The binder covered a surface of the bacterial antitoxin and transcriptional regulator MqsA made up of one face of a helix, the strands beside it and a loop near the N-terminus. No experiments went into this: the structures and the effects on binding were all predicted by computation.

The target sequence: MKCPECGHKMSIETKDITHTYKGKSTIIKNATGKYCSECDEFTFSLDEAQRVSDEMMAFNKSVNSSIVDPEYIVTVRKKLNLTQAEANKMFGGGPNAFSRYETGKALPPQSLVQLFQLLDRHPHLLQEIKNPPPNNTTSGGSLAYA

The starting 90-residue minibinder: MKLTVEKTGNNTWEIKDEDSGRSATVTLTDDGIYKAELSDGKSLEIPASADEKYLRVFIAAVVEELIDEELEAKVMRDFVNEALSILFNQ

Backbone model:
Amino acid sequence: MKCPECGHKMSIETKDITHTYKGKSTIIKNATGKYCSECDEFTFSLDEAQRVSDEMMAFNKSVNSSIVDPEYIVTVRKKLNLTQAEANKMFGGGPNAFSRYETGKALPPQSLVQLFQLLDRHPHLLQEIKNPPPNNTTSGGSLAYA
Amino acid sequence: MKLTVEKTGNNTWEIKDEDSGRSATVTLTDDGIYKAELSDGKSLEIPASADEKYLRVFIAAVVEELIDEELEAKVMRDFVNEALSILFNQ
């Protein structure tokens, strides 16, 4: 088959391709298709095109799930009975962090998102954050730091 | 070969080869997925957010299933460009 973009011959090859979505990238491995010898054009069979697209859709879903809705942050903070000021002090990020998270002006760190998801399911664990152990040995959900 | 692409409804298009009688219905879902369902029961999906080069590959893969003969590269390119304009720029 000749290249639809430049008209040169295409050959069957297996290559890794890069997929980028919302500024994040992944490698889709082992994409077998017809690749142009002269330009960057390629074609896939229907089945391979579907396999590649499935990987794109899975990656896109993964990227979207890492982006948290600002209203979710508001909801969990209020469920925990924390003001923005208390949340800033407790979870870090600076004096205006939760204002920026809750207005969508900044993305919270992934660790904070995961912690909020955990606290949403188990709000009682907040007490272990509020009242860390007096020594640096053990506590449920809290660890001593250097 | 007599390839056409046209909008047939809100977020729905049809690509067909009148010589073979085969066709594909393309729909855009609310979650941003182009789905091509071919008249022989095959299907192909691609996220609308994919880079243009993959959207070209999607269209070309659908066309290859519709036609009975190999197209000249210029003919394929011209049709893919037309289809891109109709599906993705409207």

In the starting model, the binder's fifth strand ran along the target helix, from target Leu46 to Met57. The binder's first helix lay against target Ile17, Phe42 and Phe44, and its second helix reached target Pro4. Each step below was made on the best design up to that point, which I call the parent.

Once S49M and V57I were in the sequence, in step 1, predicted affinity was far lower. In the parent, the binder's loop residue Ser49 rested on target Tyr21 and hydrogen-bonded to Asn60, while Val57 in the first helix touched target Phe42 and Phe44. The variant could not be placed reliably on the target. Both changes added bulk and one removed a hydroxyl, so crowding or a lost hydrogen bond may have contributed, but neither change could be singled out.

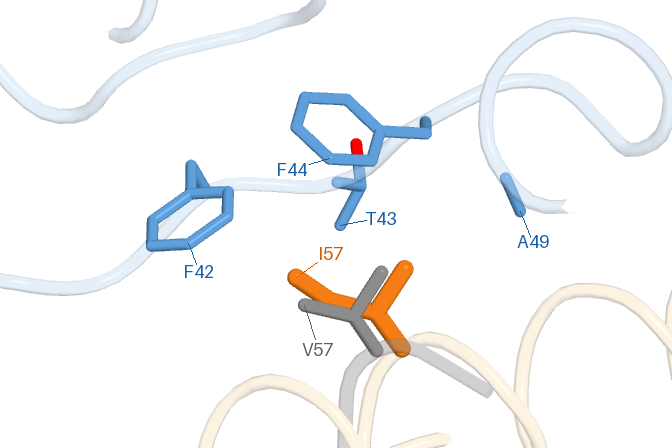
V57I is shown near target Phe42, Thr43, Phe44 and Ala49, with the old side chain gray, the new one orange and target residues blue. The close-ups each come from a single predicted structure, whose polar contacts are dashed; the description keeps to bonds found in a majority of the models.

The predicted outcome of step 2, S43P with P47A in the fifth strand, was a large loss of binding. Binder Ser43 had only grazed target Leu46 and Gln50, whereas Pro47 had sat against target Met56 and Met57. Again no dependable model of the complex emerged. Proline lacks a backbone NH and could have disturbed the strand at 43, and alanine at 47 would have offered the methionines less surface.

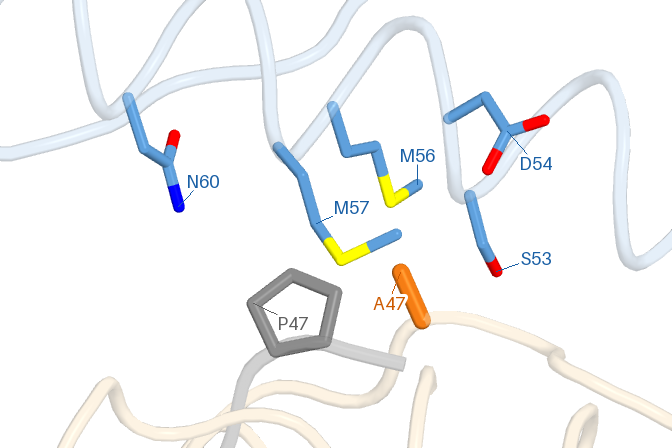
P47A is shown with the variant laid onto the parent's pose, near target Met56, Met57 and Asn60.

In step 3, Y54F with I67S seemed to do nothing to predicted binding, so the parent stayed. Phe54, in the binder's first helix, met target Ile17, Phe42 and Met56 just as the tyrosine had, which suggested that these contacts did not need the hydroxyl. The binder's loop position 67 had no lasting contact with the target in either form.

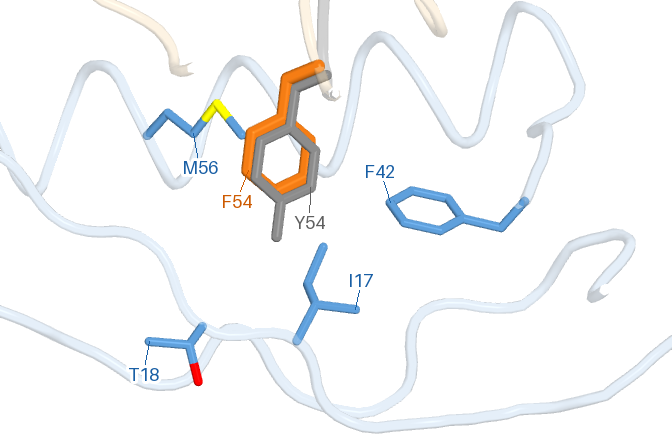
Y54F is shown among target Ile17, Thr18, Phe42 and Met56.

L44D and E45K, applied to the fifth strand in step 4, yielded a far looser predicted binder. Binder Leu44 had lain against target Leu46, Ala49 and Gln50, and aspartate lost the Ala49 contact. Lys45 kept the backbone hydrogen bonds to target Gln50 and Ser53 and the contact with Met57, while removing a negative charge near target Asp54. Binder Ile46 also settled against target Ser53. Putting a carboxylate on a largely nonpolar patch plausibly outweighed any benefit, though the two changes were not separated.

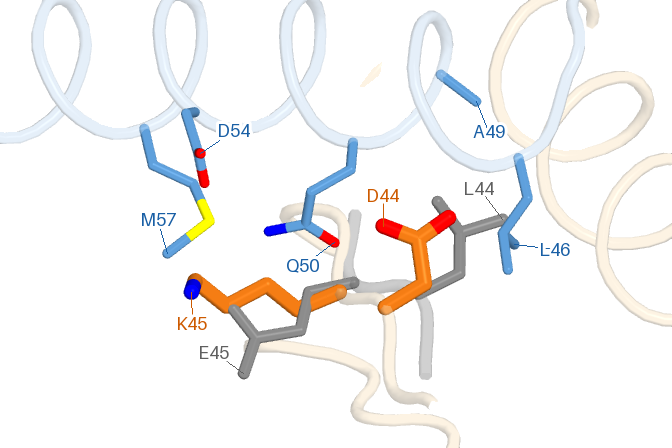
L44D and E45K are shown with target Leu46, Ala49, Gln50, Asp54 and Met57.

When Y54N was engineered into the binder in step 5, the target was predicted to find it a much looser partner. Asparagine kept the contact with target Met56 but no longer reached Ile17 or Phe42. New contacts elsewhere, binder Ile46 with target Ser53 and a salt bridge from binder Arg56 to target Glu41, did not compensate. Since this change came alone, it was good evidence that this hydrophobic patch favored a large ring over a short polar amide.

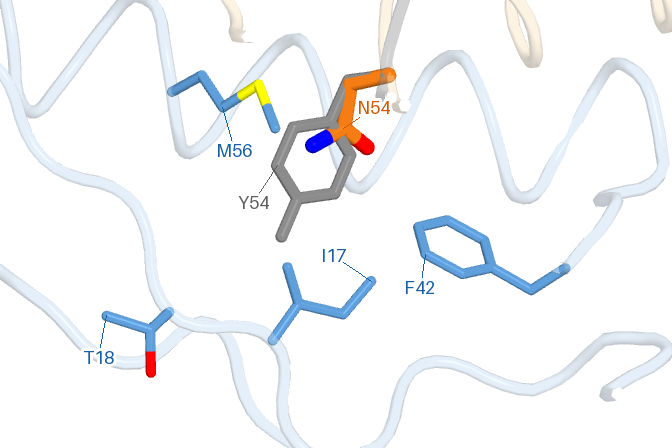
Y54N is shown beside target Ile17, Thr18, Phe42 and Met56.

The binder with I46V and E65S, in step 6, was a weaker predicted hit than the parent. In the binder's fifth strand, position 46 just brushed target Ser53 with either side chain. In its first helix, Glu65 had leaned on target Leu46, which serine hardly reached. Losing the cover given by glutamate's methylene groups was one likely cost, although the smaller valine might also have affected the binder's own packing.

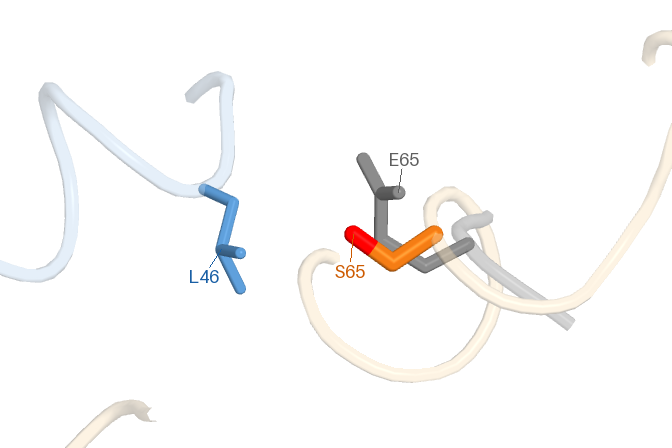
E65S is shown next to target Leu46.

With L44V in the sequence for step 7, computed affinity was essentially unchanged, and the change was not kept. Valine held on to target Leu46 and Gln50 but lost Ala49, and binder Val57 picked up target Thr43. Aspartate had lost the same Ala49 contact in step 4, so that loss alone was unlikely to explain the earlier drop. Its charge, or the accompanying lysine, became the better explanation.

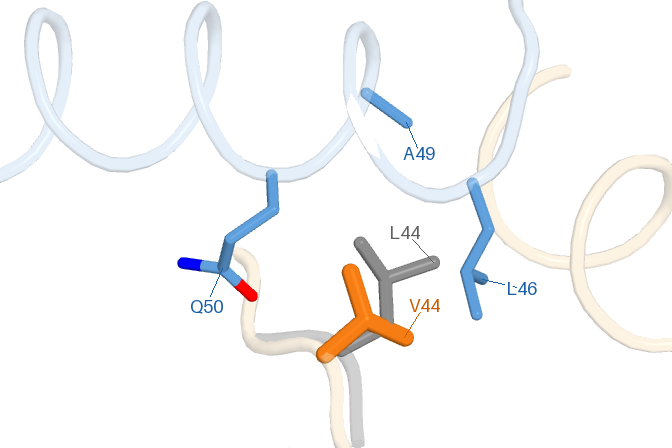
L44V is shown against target Leu46, Ala49 and Gln50.

The outcome of R77Y in step 8 was no real change in modelled binding. On the binder's second helix, tyrosine lay against target Pro4 as arginine had and added a hydrogen bond to target Glu5. Binder Arg56 also formed a salt bridge with target Glu41. These polar contacts may have gained little over contact with water, and the parent kept its arginine.

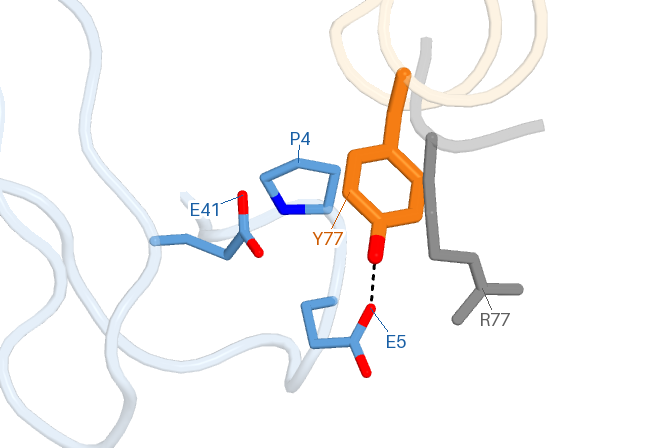
R77Y is shown with target Pro4, Glu5 and Glu41.

In step 9, Y54F with A61M seemed to hurt predicted binding. Binder Phe54 again kept target Ile17, Phe42 and Met56. Further along the first helix, Ala61 had only skimmed target Phe44, Leu46 and Ala49, whereas methionine pressed against those residues and Ser45. Meanwhile, binder Val57 lost target Phe44. Since Y54F had been tolerated in step 3, the methionine was the likelier cause, perhaps by wedging the helix away from the target.

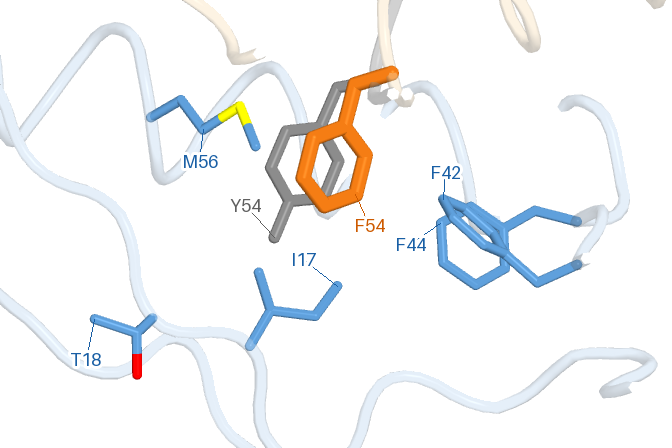
Y54F is shown near target Ile17, Phe42, Phe44 and Met56.

P47R and S49N, applied together in step 10, yielded a much looser binder in the predictions. Binder Arg47 retained target Met57 but gave up Met56. Asn49 lost the serine's hydrogen bond to target Asn60 and scarcely met Tyr21. Binder Glu45 also lost its proximity to target Asp54 and Met57, while binder Leu38 gained target Leu46. The pattern suggested that larger side chains at this end had shifted the strand.

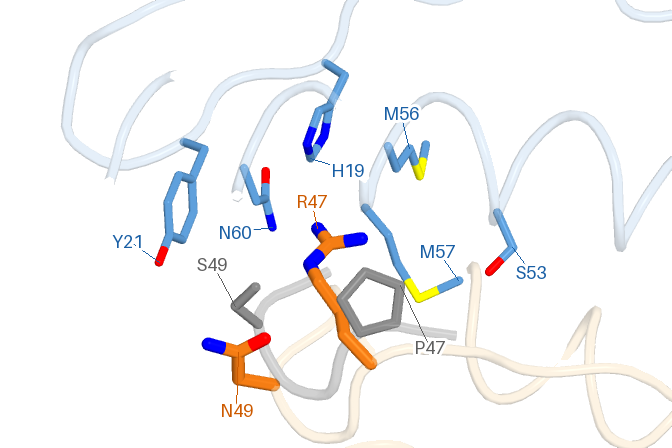
P47R and S49N are shown with target Tyr21, Met56, Met57 and Asn60.

With I33R and S49A engineered in at step 11, the target was expected to find the binder a far looser partner. On the binder's fourth strand, Arg33 still touched target Met57, but it brought a charge where isoleucine had been purely nonpolar. Ala49 stayed on target Tyr21 and could not hydrogen-bond to Asn60. Elsewhere, binder Ile46 gained target Ser53, and binder Glu45 was no longer close to target Asp54. Either change could have been responsible, though Ser49 had now been replaced in three pairs that all fared badly.

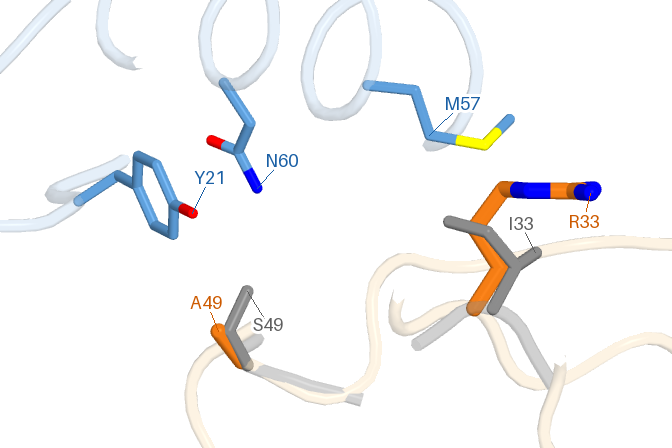
I33R and S49A are shown near target Tyr21, Met57 and Asn60.

The step 12 binder, with E70K and R77Q, was predicted to be a comparable hit to the parent and did not replace it. The binder's loop residue Glu70 had made only glancing contact with target Met1, and lysine put a positive charge near target Lys34. Gln77 kept target Pro4 and hydrogen-bonded to Glu5, as tyrosine had. Position 77 therefore looked tolerant, although small opposing effects could have cancelled.

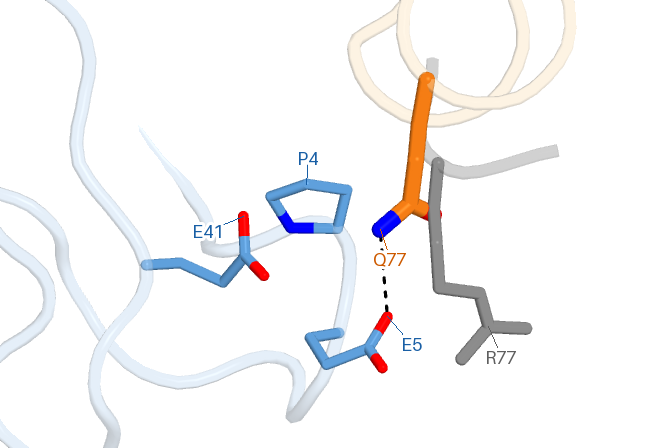
R77Q is shown beside target Pro4, Glu5 and Glu41.

Once V57A and L84M were in the sequence, in step 13, predicted affinity was higher, and this variant became the parent. Binder Ala57 stayed against target Phe42 but let go of Phe44. Position 84, in the binder's second helix, had no consistent target contact before or after. The contacts alone did not explain the gain. A smaller residue at 57 might have let the first helix sit more comfortably, or Met84 might have acted through the binder's fold.

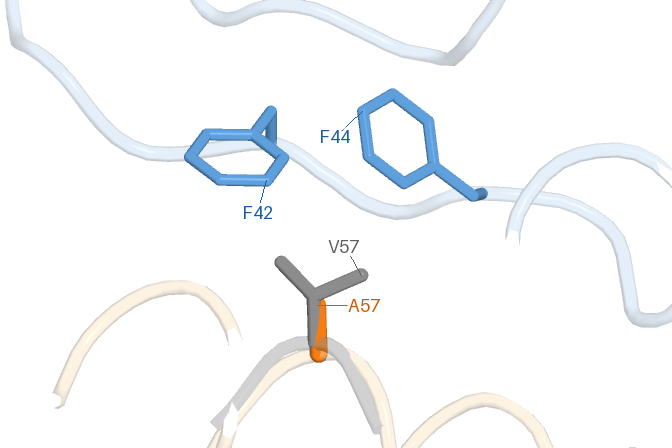
V57A is shown with target Phe42 and Phe44.

The outcome of E52P in step 14 was no real change in predicted binding against the new parent, and it was left out. Neither residue at this position, early in the binder's first helix, engaged the target steadily. Binder Arg56 gained salt bridges to target Glu5 and Glu41, and binder Ala73 met target Lys2, but once more the extra peripheral contacts brought no evident benefit.

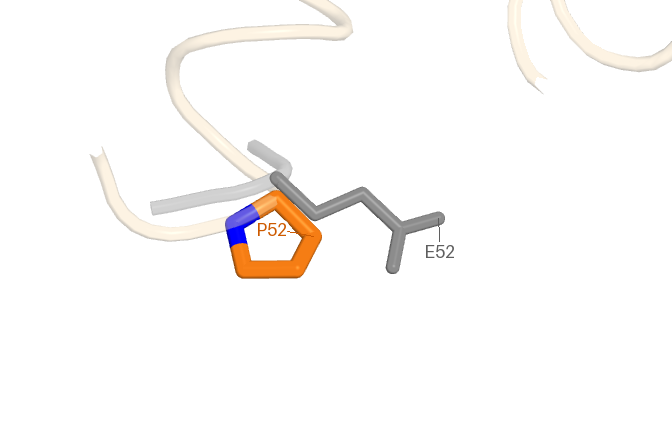
E52P is shown with no target residue close enough to be drawn.

In step 15, the Y54F change on its own seemed to help predicted binding, and it joined V57A and L84M in the parent. Binder Phe54 kept target Ile17, Phe42 and Met56 and now also reached Val52. Binder Arg56 formed a salt bridge with target Glu5, binder Ala73 moved from target Pro4 to Lys2, and binder Met76 came onto Pro4. Removing the hydroxyl probably let the ring fit the hydrophobic patch better. The Val52 contact had not appeared in steps 3 or 9, so either the companion changes there had masked the benefit or it depended on the newer parent.

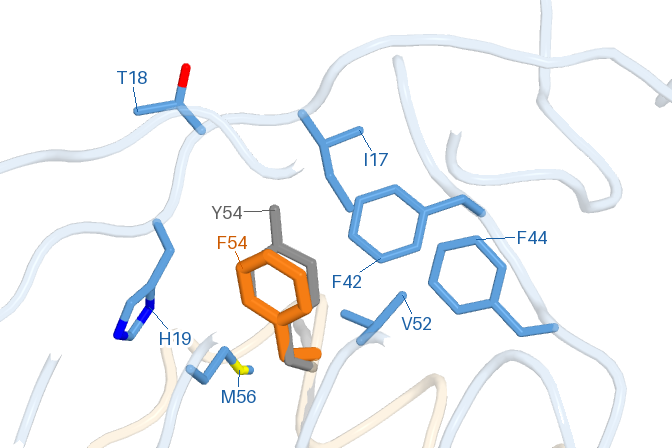
Y54F is shown among target Ile17, Phe42, Phe44, Val52 and Met56.

E14I, applied in step 16, yielded a binder predicted to be equivalent to the parent and was not carried forward. Position 14 lay on the binder's second strand, where neither glutamate nor isoleucine made lasting contact with the target, which fitted the lack of effect.

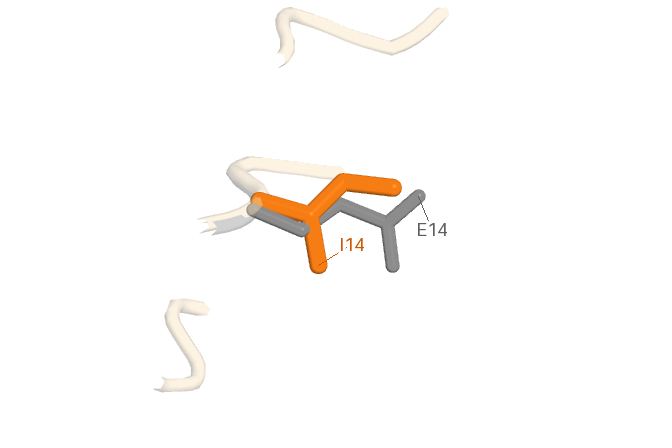
E14I is shown without target residues, as none lay near enough to draw.

When S43T and E45D were engineered into the fifth strand in step 17, the target was predicted to find the binder much the same partner, so the parent stood. Binder Thr43 grazed target Leu46 and Gln50 as serine had. Asp45 kept the backbone hydrogen bonds to target Gln50 and Ser53, remained near the like-charged Asp54 and touched Met57. Binder Ala57 gained target Phe44, and binder Phe58 gained target Ala49 and Val52. Both changes preserved the side chains' basic chemistry, which may be why they mattered so little.

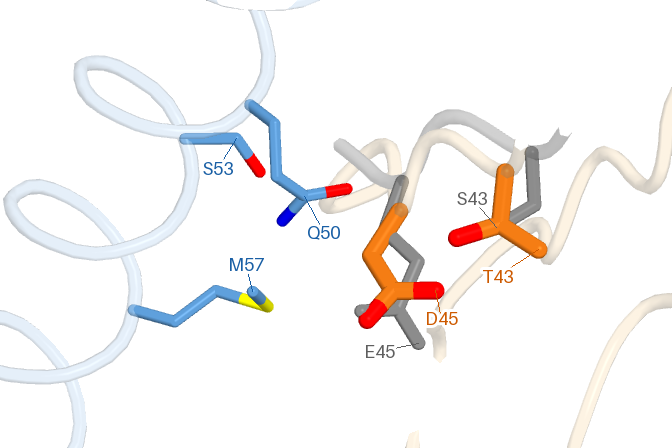
S43T and E45D are shown along target Gln50, Ser53 and Met57.

The best design overall was the one from step 15, carrying Y54F, V57A and L84M. It was predicted to bind far better than the starting design, and its interface was modelled with confidence.

Its sequence: MKLTVEKTGNNTWEIKDEDSGRSATVTLTDDGIYKAELSDGKSLEIPASADEKFLRAFIAAVVEELIDEELEAKVMRDFVNEAMSILFNQ

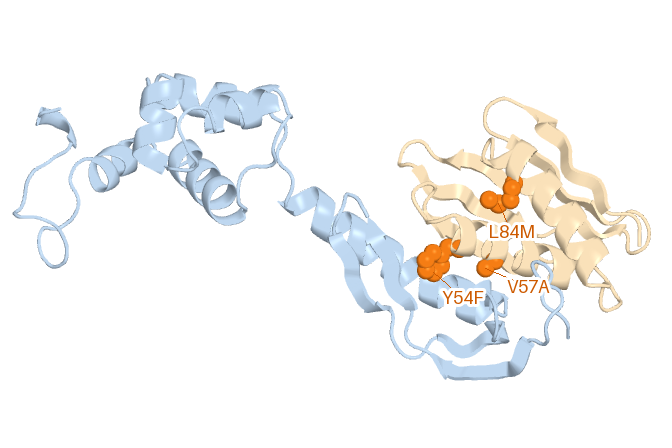
The whole final complex is shown with the target pale blue, the binder pale orange and the side chains that differ from the start as orange spheres.

For a binder to this surface, the predictions favored an aromatic ring at binder position 54 against target Ile17, Phe42, Val52 and Met56, with phenylalanine preferred once Ala57 and Met84 were present. Small residues at binder positions 57 and 61 appeared to suit the area around target Phe42 and Phe44, though that evidence came from paired changes. Along the target helix, the predictions favored leucine or valine at binder position 44 and a strand that kept the backbone hydrogen bonds from position 45 to target Gln50 and Ser53. They also favored, again from paired changes, keeping binder Ile33 and Pro47 on the target's methionines, binder Ser49 bonded to target Asn60, and a side chain at 65 long enough to reach target Leu46.

The predictions argued most directly against a short polar residue at binder position 54. Less directly, they argued against charge at 33 or 44, proline at 43, and extra bulk at 47, 49, 57 or 61. Added polar contacts to target Glu5 and Glu41 were tolerated, but were not enough by themselves to improve predicted binding.